A phenylalanine on a loop stands out in this site on a cupin domain-containing protein from Sphingomonadaceae. The rest of the site is built from strands and proline-bearing loops, which mix nonpolar side chains with charged ones.

Target sequence: MTQRIPRIARDHAPPGTTIVRVERMSPAFVKYHLDDGRALHRFTRPEPFAHPHDHPWPFETEIIAGGYVEEVFSIRPDGGWHSALVERAPGTVHRIAATHIHRIVALPIEECWTVVRAGAHERTTRFWRFGEIVQRRAWNARRWSVHRPPALPRGRQLRLDDGW

Starting minibinder, 70 residues: MSEEEFLGLKKIIEKLMRNSKSPKVVEGILKVIAMLMERIKDDKDPQQKEFYRQFLSLYKEAQKMLKAMQ

Predicted starting complex, target first:
């Protein structure tokens, strides 16, 4: 096995940075850690059937090349959910909350390069499952738990029909 | 699936199809459409059945695109 840094990764790294570590997250996702604390990410395959995930820290991402389409999940107060497709185009910068639940479902040109600056670690990464019920699992847990949104305060949930 | 959700999903898929220049990208688009179709395929609501028919139409269009590229 070779651990050398490929030229294509160096060609996408921000000017004036050096790649100091390679972290292979999956066959389709490699992180190249930079000497300034950022990371260069390479995606080479979308994961439309993977479990959506959130993040352990908020981050800023700059889309260097290719772009991606993500499916973003929102949980409603009633326990239901919906999703949307969001395009992240080359040349744009985005702030992503740690609680952002998503998966990458398409790569418009077969690969995507991003540069990521992670914020402070604030939580454990979870995987999510969206069906009739919403379930979650910490990345290192073996069991899925039902996600229950916080109950609404009693005074906000009803209008009394006493003078309408 | 609300109508607003459906229209948003359809818009992005149509954009990806218009801009695709690679068989591998079109194969990815087919997977996304298939994923969405599976999500609603057993829903008996007439609106959901109409969304399914429209996704199926996009799927068939993408298959034709892929064939034309090969």
């Amino acid at each position: 096995m070779t651990q050398r840094i490929p030229r294509i990764a160096r060609d996408h790294a921000p000017p004036g940075t050096t790649i100091v570590r390679v972290e292979r997250m999956s066959p389709a996702f490699v992180k190249y850690h930079l000497d300034d604390g950022r990371a260069l990410h390479r995606f080479t395959r979308p994961e439309p059937f993977a479990h959506p995930h959130d993040h352990p820290w908020p981050f800023e991402t700059e889309i260097i090349a290719g772009g991606y389409v993500e499916e973003v999940f929102s949980i409603r107060p009633d326990g239901g959910w919906h999703s949307a497709l969001v395009e992240r185009a080359p040349g744009t910068v985005h702030r992503i909350a740690a609680t952002h639940i998503h998966r990458i479902v398409a790569l418009p040109i077969e690969e995507c390069w991003t540069v990521v600056r992670a914020g402070a670690h604030e939580r454990t990464t979870r995987f999510w499952r969206f069906g009739e019920i919403v379930q979650r699992r910490a990345w290192n847990a073996r069991r899925w738990s039902v996600h229950r949104p916080p109950a609404l305060p009693r005074g906000r949930q009803l209008r009394l029909d006493d003078g309408w | 699936m609300s109508e607003e959700e459906f229209l948003g999903l359809k818009k992005i898929i149509e954009k990806l199809m218009r801009n695709s220049k690679s068989p591998k990208v079109v194969e990815g688009i087919l997977k996304v459409i298939a994923m969405l179709m599976e999500r609603i395929k057993d829903d008996k609501d007439p609106q959901q059945k109409e969304f399914y028919r429209q996704f199926l139409s996009l799927y068939k269009e993408a298959q034709k695109m892929l064939k034309a590229m090969q």

All structures and binding effects described here are computed, and none has been measured.

The binder meets the target with two helices. Helix 1 lies against target Val69, Leu85 and Glu87. Helix 2 reaches that phenylalanine, target Phe49, along with Val105 and the loop around Pro108. Each candidate carries one mutation and is compared with the parent sequence, meaning the best design so far. A mutation is carried forward only if it improves on that parent.

The first candidate changes binder Met35 to Ile, in helix 2, and is predicted to weaken binding greatly. Methionine rests against target Phe49, whereas the mutant cannot be placed on the target reliably. A long, flexible side chain may follow the aromatic ring in a way that the shorter, branched isoleucine cannot. Met35 stays.

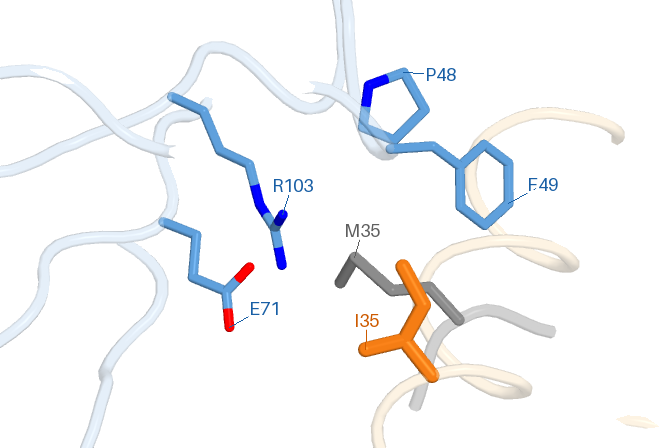
Binder Met35 to Ile, with the old side chain in gray, the new one in orange, and target Pro48, Phe49, Glu71 and Arg103 in blue. Each close-up shows one of several predicted models, with close polar atoms joined by dashes; only those that persist from model to model count as bonds in the text.

In helix 1, mutating Ile12 to Tyr also brings a large predicted weakening. Isoleucine sits against target Leu85, and with tyrosine the model finds no convincing arrangement of the complex. The ring may be too bulky for the space between helix and strand.

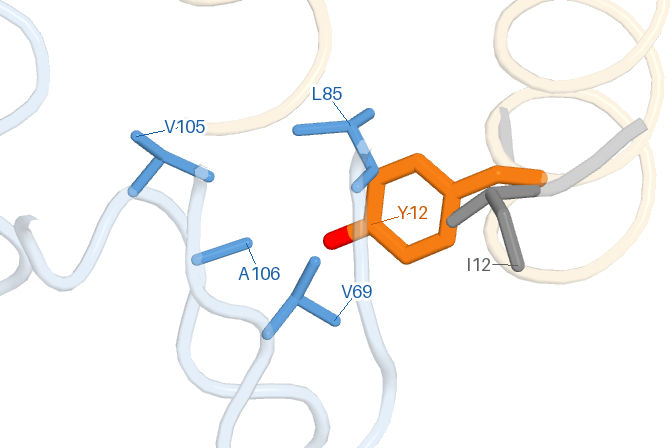
Binder Ile12 to Tyr, overlaid on the parent's pose, near target Val69, Leu85, Val105 and Ala106.

Val32 to Phe, in helix 2, is predicted to weaken binding sharply. The valine makes a nonpolar contact with target Val105, while the mutant has no dependable bound position. Phenylalanine is nonpolar too, so its size or rigid shape is the likelier difficulty.

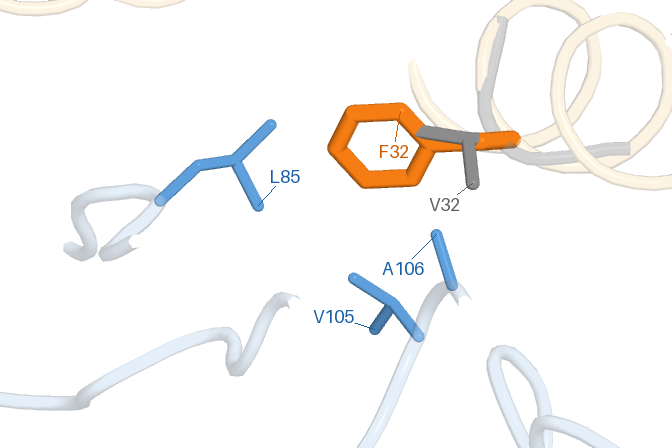
Binder Val32 to Phe, overlaid on the parent's pose, near target Leu85, Val105 and Ala106.

Leu9 to Ile, in helix 1, is predicted to strengthen binding greatly. Leucine touches target Ala84 and Leu85, and isoleucine keeps only Leu85. Further along the helix, however, binder Ile12 now reaches target Val69, and binder Leu16 reaches target Ala106. The two isomers differ in shape alone, so the gain may come from how the whole helix settles on the target. Ile9 enters the parent sequence.

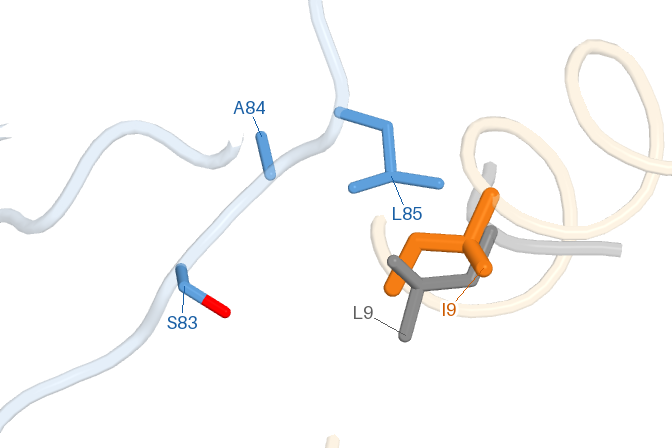
Binder Leu9 to Ile beside target Ser83, Ala84 and Leu85.

Reversing a charge in helix 2, Lys31 to Glu, strengthens predicted binding. Lysine lies against target Phe49, whereas glutamate only grazes Pro48 and Phe49. Among the changes nearby, binder Lys24 gains a hydrogen bond to the backbone of target Thr44, and binder Met35 gains contact with target Pro48. The glutamate forms no salt bridge with the target, so the benefit may be indirect, through a better seating of helix 2. Glu31 is carried forward.

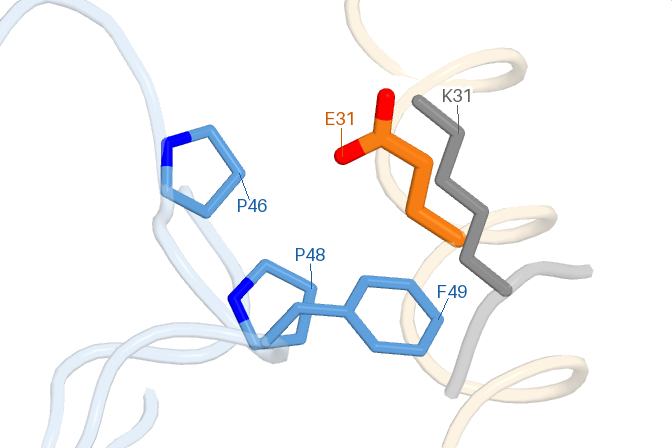
Binder Lys31 to Glu beside target Pro46, Pro48 and Phe49.

With Val25 to Ile, early in helix 2, binding is predicted to be much weaker. Valine fits against target Pro108, Ile109 and Glu110, and isoleucine loses the proline. Binder Ser22 also stops packing against Glu110, and the hydrogen bond from binder Lys24 to target Thr44 disappears, although binder Ile12 picks up target Val86. One added carbon seems enough to disturb the fit against this loop.

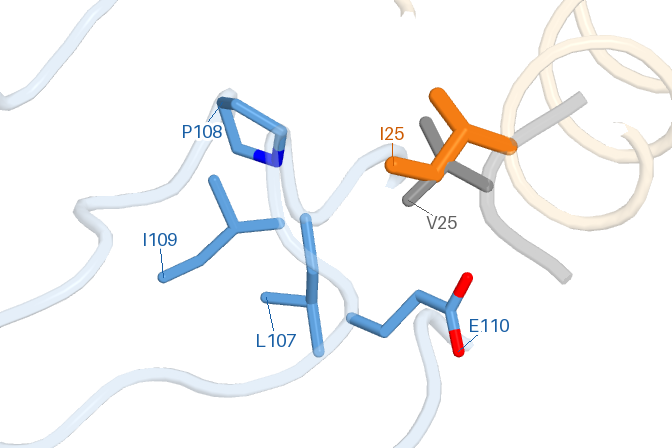
Binder Val25 to Ile at the target loop from Leu107 to Glu110.

Changing binder Ile12 to Phe is predicted to weaken binding severely. In the current parent the isoleucine touches target Val69 and Leu85, but the mutant yields no trustworthy model of the complex. Since phenylalanine fares like tyrosine, the shared ring is a more plausible cause than tyrosine's hydroxyl.

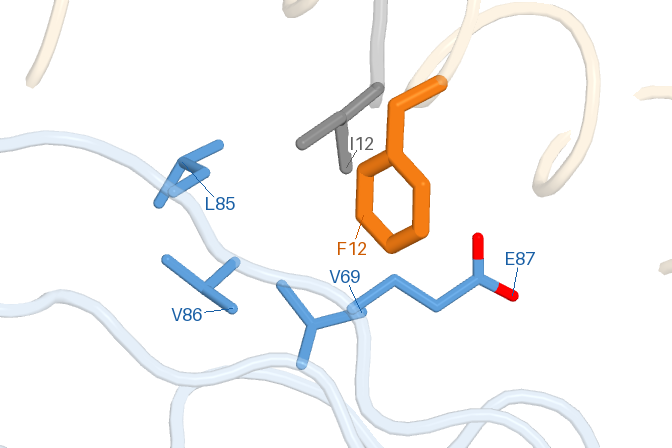
Binder Ile12 to Phe near target Val69, Leu85, Val86 and Glu87.

The candidate with binder Val32 to Leu is predicted to bind more strongly. Both side chains contact target Val105, so no new partner explains the gain. Leucine reaches a little further and may fill the same nonpolar space more fully, without the bulk of phenylalanine. The parent sequence now holds Ile9, Glu31 and Leu32.

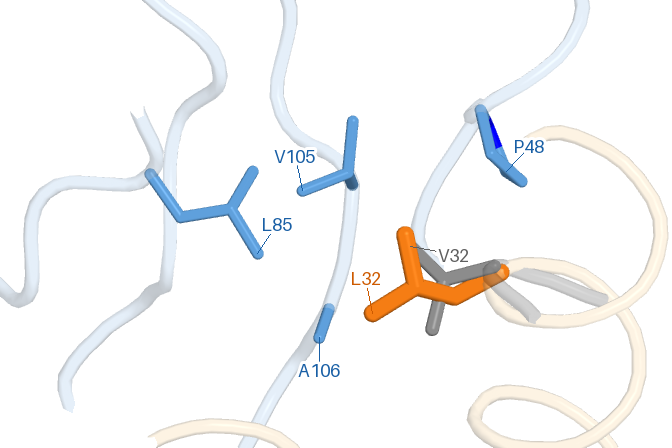
Binder Val32 to Leu near target Pro48, Leu85, Val105 and Ala106.

Binder Ile12 to Thr leaves predicted binding about the same. Threonine keeps the contacts that isoleucine now makes with target Val69, Leu85 and Glu87. Elsewhere, binder Glu5 gains contact with target His82, and binder Met35 with target Arg103. Both side chains at position 12 are compact and branch at the beta carbon, which suggests that shape matters more here than a wholly nonpolar surface. The parent keeps Ile12.

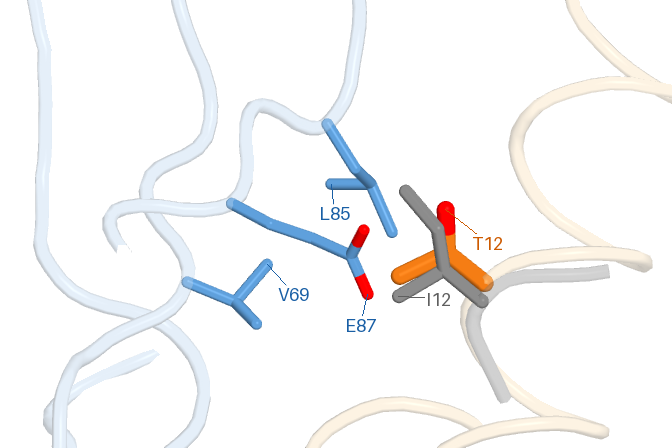
Binder Ile12 to Thr beside target Val69, Leu85 and Glu87.

A large predicted weakening follows from binder Val25 to Lys. Lysine touches target Pro108 and hydrogen bonds to its backbone, but gives up valine's contacts with Ile109 and Glu110. Binder Leu16 also loses target Val69. The new hydrogen bond apparently cannot make up for the close fit of a small side chain.

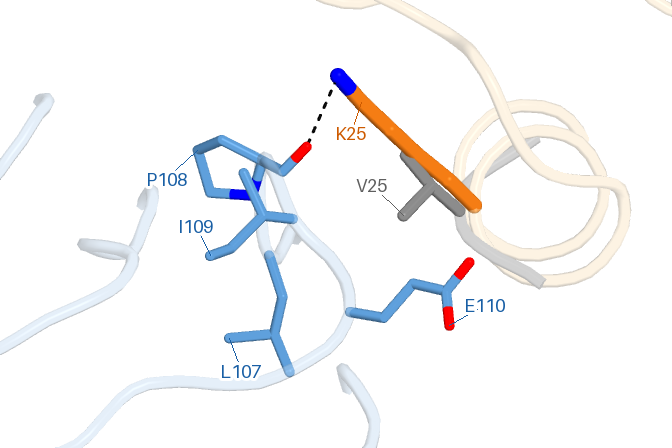
Binder Val25 to Lys near target Leu107, Pro108, Ile109 and Glu110.

Mutating Ile9 to Trp, in helix 1, is predicted to weaken binding. Tryptophan contacts target Leu85 just as isoleucine does, and binder Ala34 gains contact with target Phe49. These contacts do not explain the loss, though the large indole ring may be awkward to accommodate. Ile9 remains.

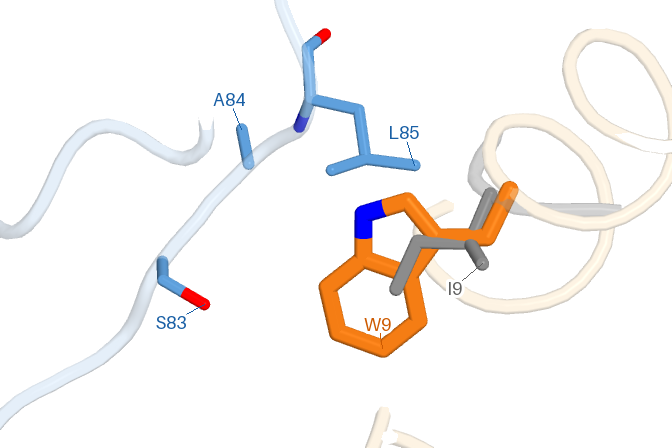
Binder Ile9 to Trp beside target Ser83, Ala84 and Leu85.

Binder Val25 to Met weakens predicted binding by a wide margin. Methionine retains target Ile109 and Glu110 but loses Pro108, and binder Ser22 no longer packs against Glu110. Isoleucine, lysine and methionine differ in charge and flexibility, yet all are larger than valine. Limited room is the simplest inference that covers all three.

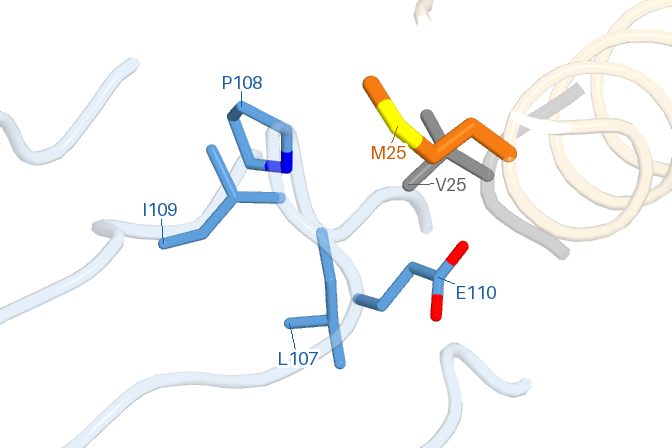
Binder Val25 to Met at the target loop from Leu107 to Glu110.

Ala34 to Phe, in helix 2, makes little difference to predicted binding. Alanine only brushes target Phe49, while phenylalanine rests against it. Aromatic rings often pair favorably, but an added contact need not improve the interface as a whole. The mutation is not kept.

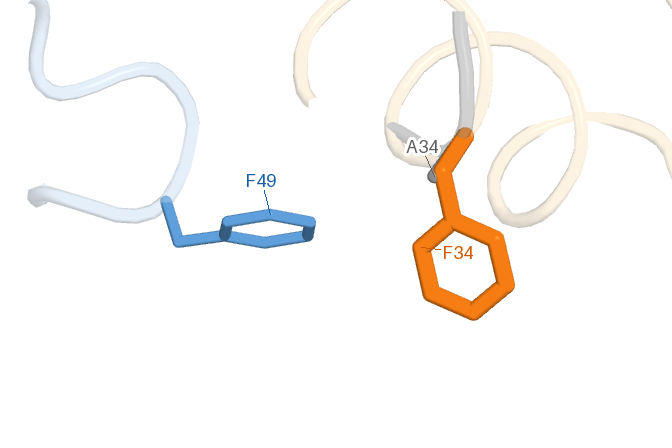
Binder Ala34 to Phe beside target Phe49.

The mutation of binder Leu32 to Tyr is predicted to weaken binding greatly. Where leucine touches target Val105, tyrosine also reaches Pro48, Glu71 and Leu85, and hydrogen bonds to Glu71. The added contacts do not account for the outcome. Taken with the phenylalanine candidate, it suggests that an aromatic ring crowds a space suited to leucine.

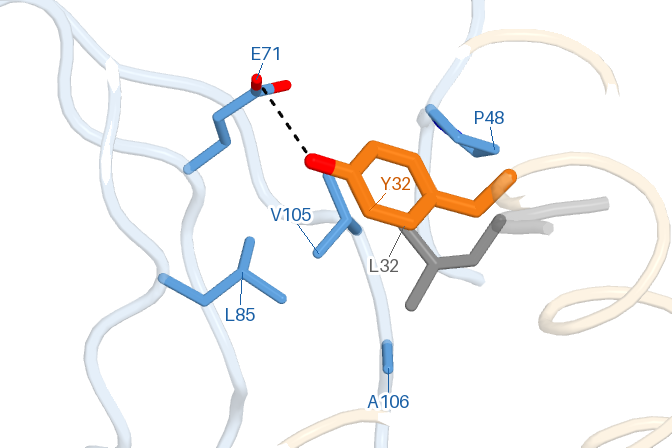
Binder Leu32 to Tyr among target Pro48, Glu71, Leu85, Val105 and Ala106.

Near the start of helix 1, Glu5 to Thr leaves predicted binding essentially unchanged. Glutamate skims target His82 and Ser83, and threonine skims only Ser83. Binder Leu16 loses target Ala106 without evident cost. Position 5 appears peripheral, and Glu5 stays.

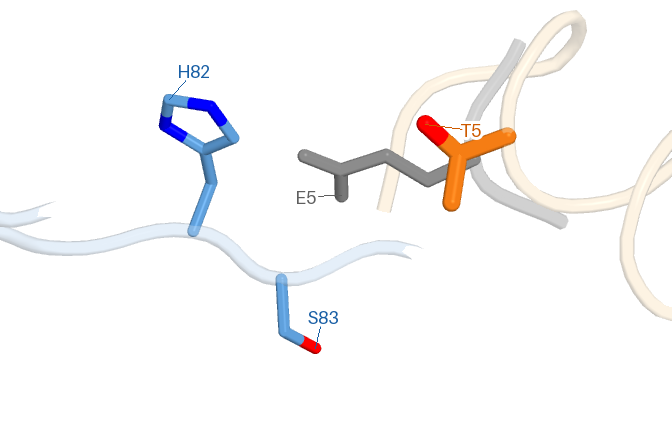
Binder Glu5 to Thr near target His82 and Ser83.

At the other end of helix 1, Asn19 to Arg is predicted to be roughly neutral. Neither side chain makes a lasting contact with the target, which probably explains why the added charge matters so little. Binder Ile12 loses its contact with target Glu87. The parent sequence is unchanged.

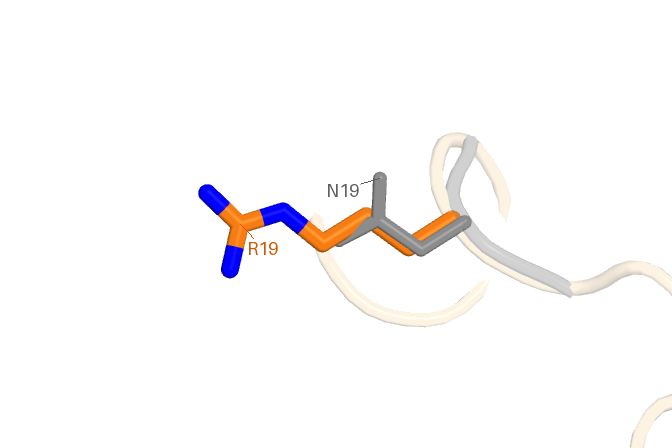
Binder Asn19 to Arg, with no target residue close enough to be drawn.

Binding is predicted to weaken with Leu16 to Phe, in helix 1. Leucine touches target Val69, Ala106 and Pro108, and phenylalanine keeps these and adds Leu107. Binder Ala34 gains target Phe49, but binder Ile12 loses target Val69. The ring may win its extra contact at the expense of its neighbor one turn away, and Leu16 is retained.

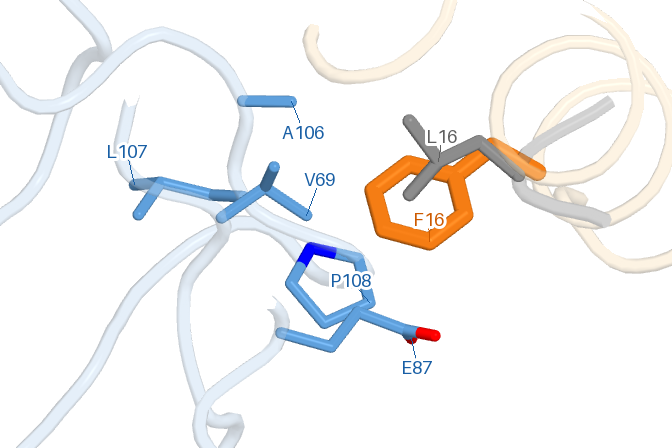
Binder Leu16 to Phe among target Val69, Glu87, Ala106, Leu107 and Pro108.

Binder Ile9 to His gives about the same predicted binding as the parent sequence. Histidine keeps target Leu85 and adds Ala84, while binder Glu5 gains contact with target His82 and a hydrogen bond to the backbone of Ser83. These additions may offset the loss of isoleucine. Histidine has the same partners as the original leucine, however, so direct contacts alone do not explain the order of preference here. Ile9 is kept.

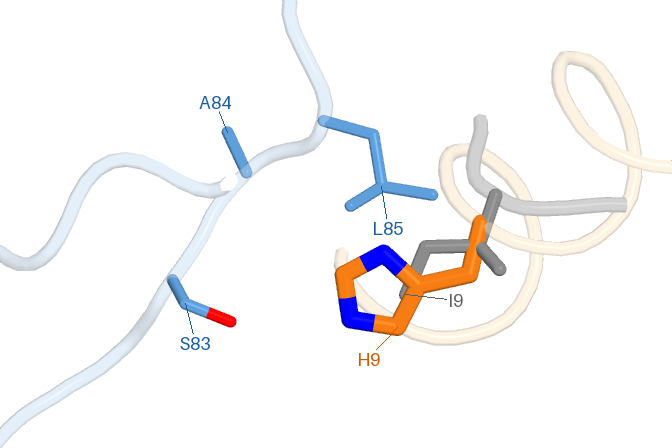
Binder Ile9 to His beside target Ser83, Ala84 and Leu85.

The best design combines Leu9 to Ile, Lys31 to Glu and Val32 to Leu. It is predicted to bind much more strongly than the starting design, and its interface is modelled with confidence.

Final sequence: MSEEEFLGIKKIIEKLMRNSKSPKVVEGILELIAMLMERIKDDKDPQQKEFYRQFLSLYKEAQKMLKAMQ

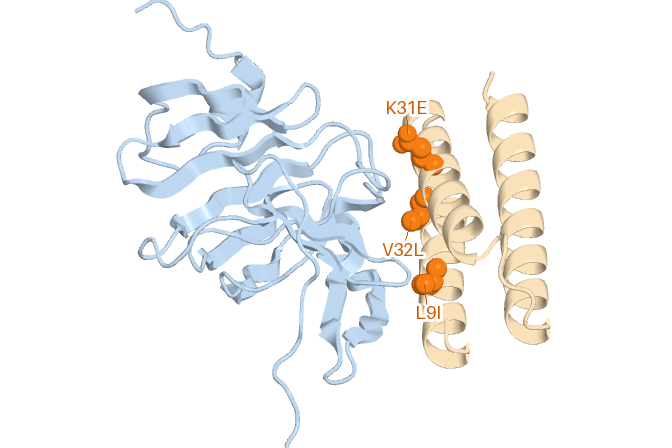
The whole final complex, with the target in pale blue, the binder in pale orange, and the side chains that differ from the start as orange spheres.

Against this target, the predictions favor closely fitted, mostly aliphatic side chains on both helices. On helix 1, binder Ile9, Ile12 and Leu16 cover the patch formed by target Leu85, Val69, Ala106 and Pro108. Position 9 does best with isoleucine or histidine, position 12 with a compact branched residue such as isoleucine or threonine, and position 16 with leucine over phenylalanine. On helix 2, the preferred residues are valine at 25 against the target's Pro108 loop, leucine at 32 against target Val105, and methionine at 35 against target Pro48 and Phe49. Glutamate is favored over lysine at 31, where it rests against target Pro48 in the final model.

Polar contacts surround this core. Binder Lys15 and Arg39 form salt bridges with target Glu87 and Glu71, respectively, while binder Ser22 hydrogen bonds to target Glu110 and binder Lys24 to the backbone of target Thr44. No candidate mutates these residues, so their individual worth is untested. The mutations tried at binder positions 5, 19 and 34 make little predicted difference. The predictions argue against aromatic rings at 12, 16 and 32, tryptophan or leucine at 9, isoleucine at 35, and side chains larger than valine at 25.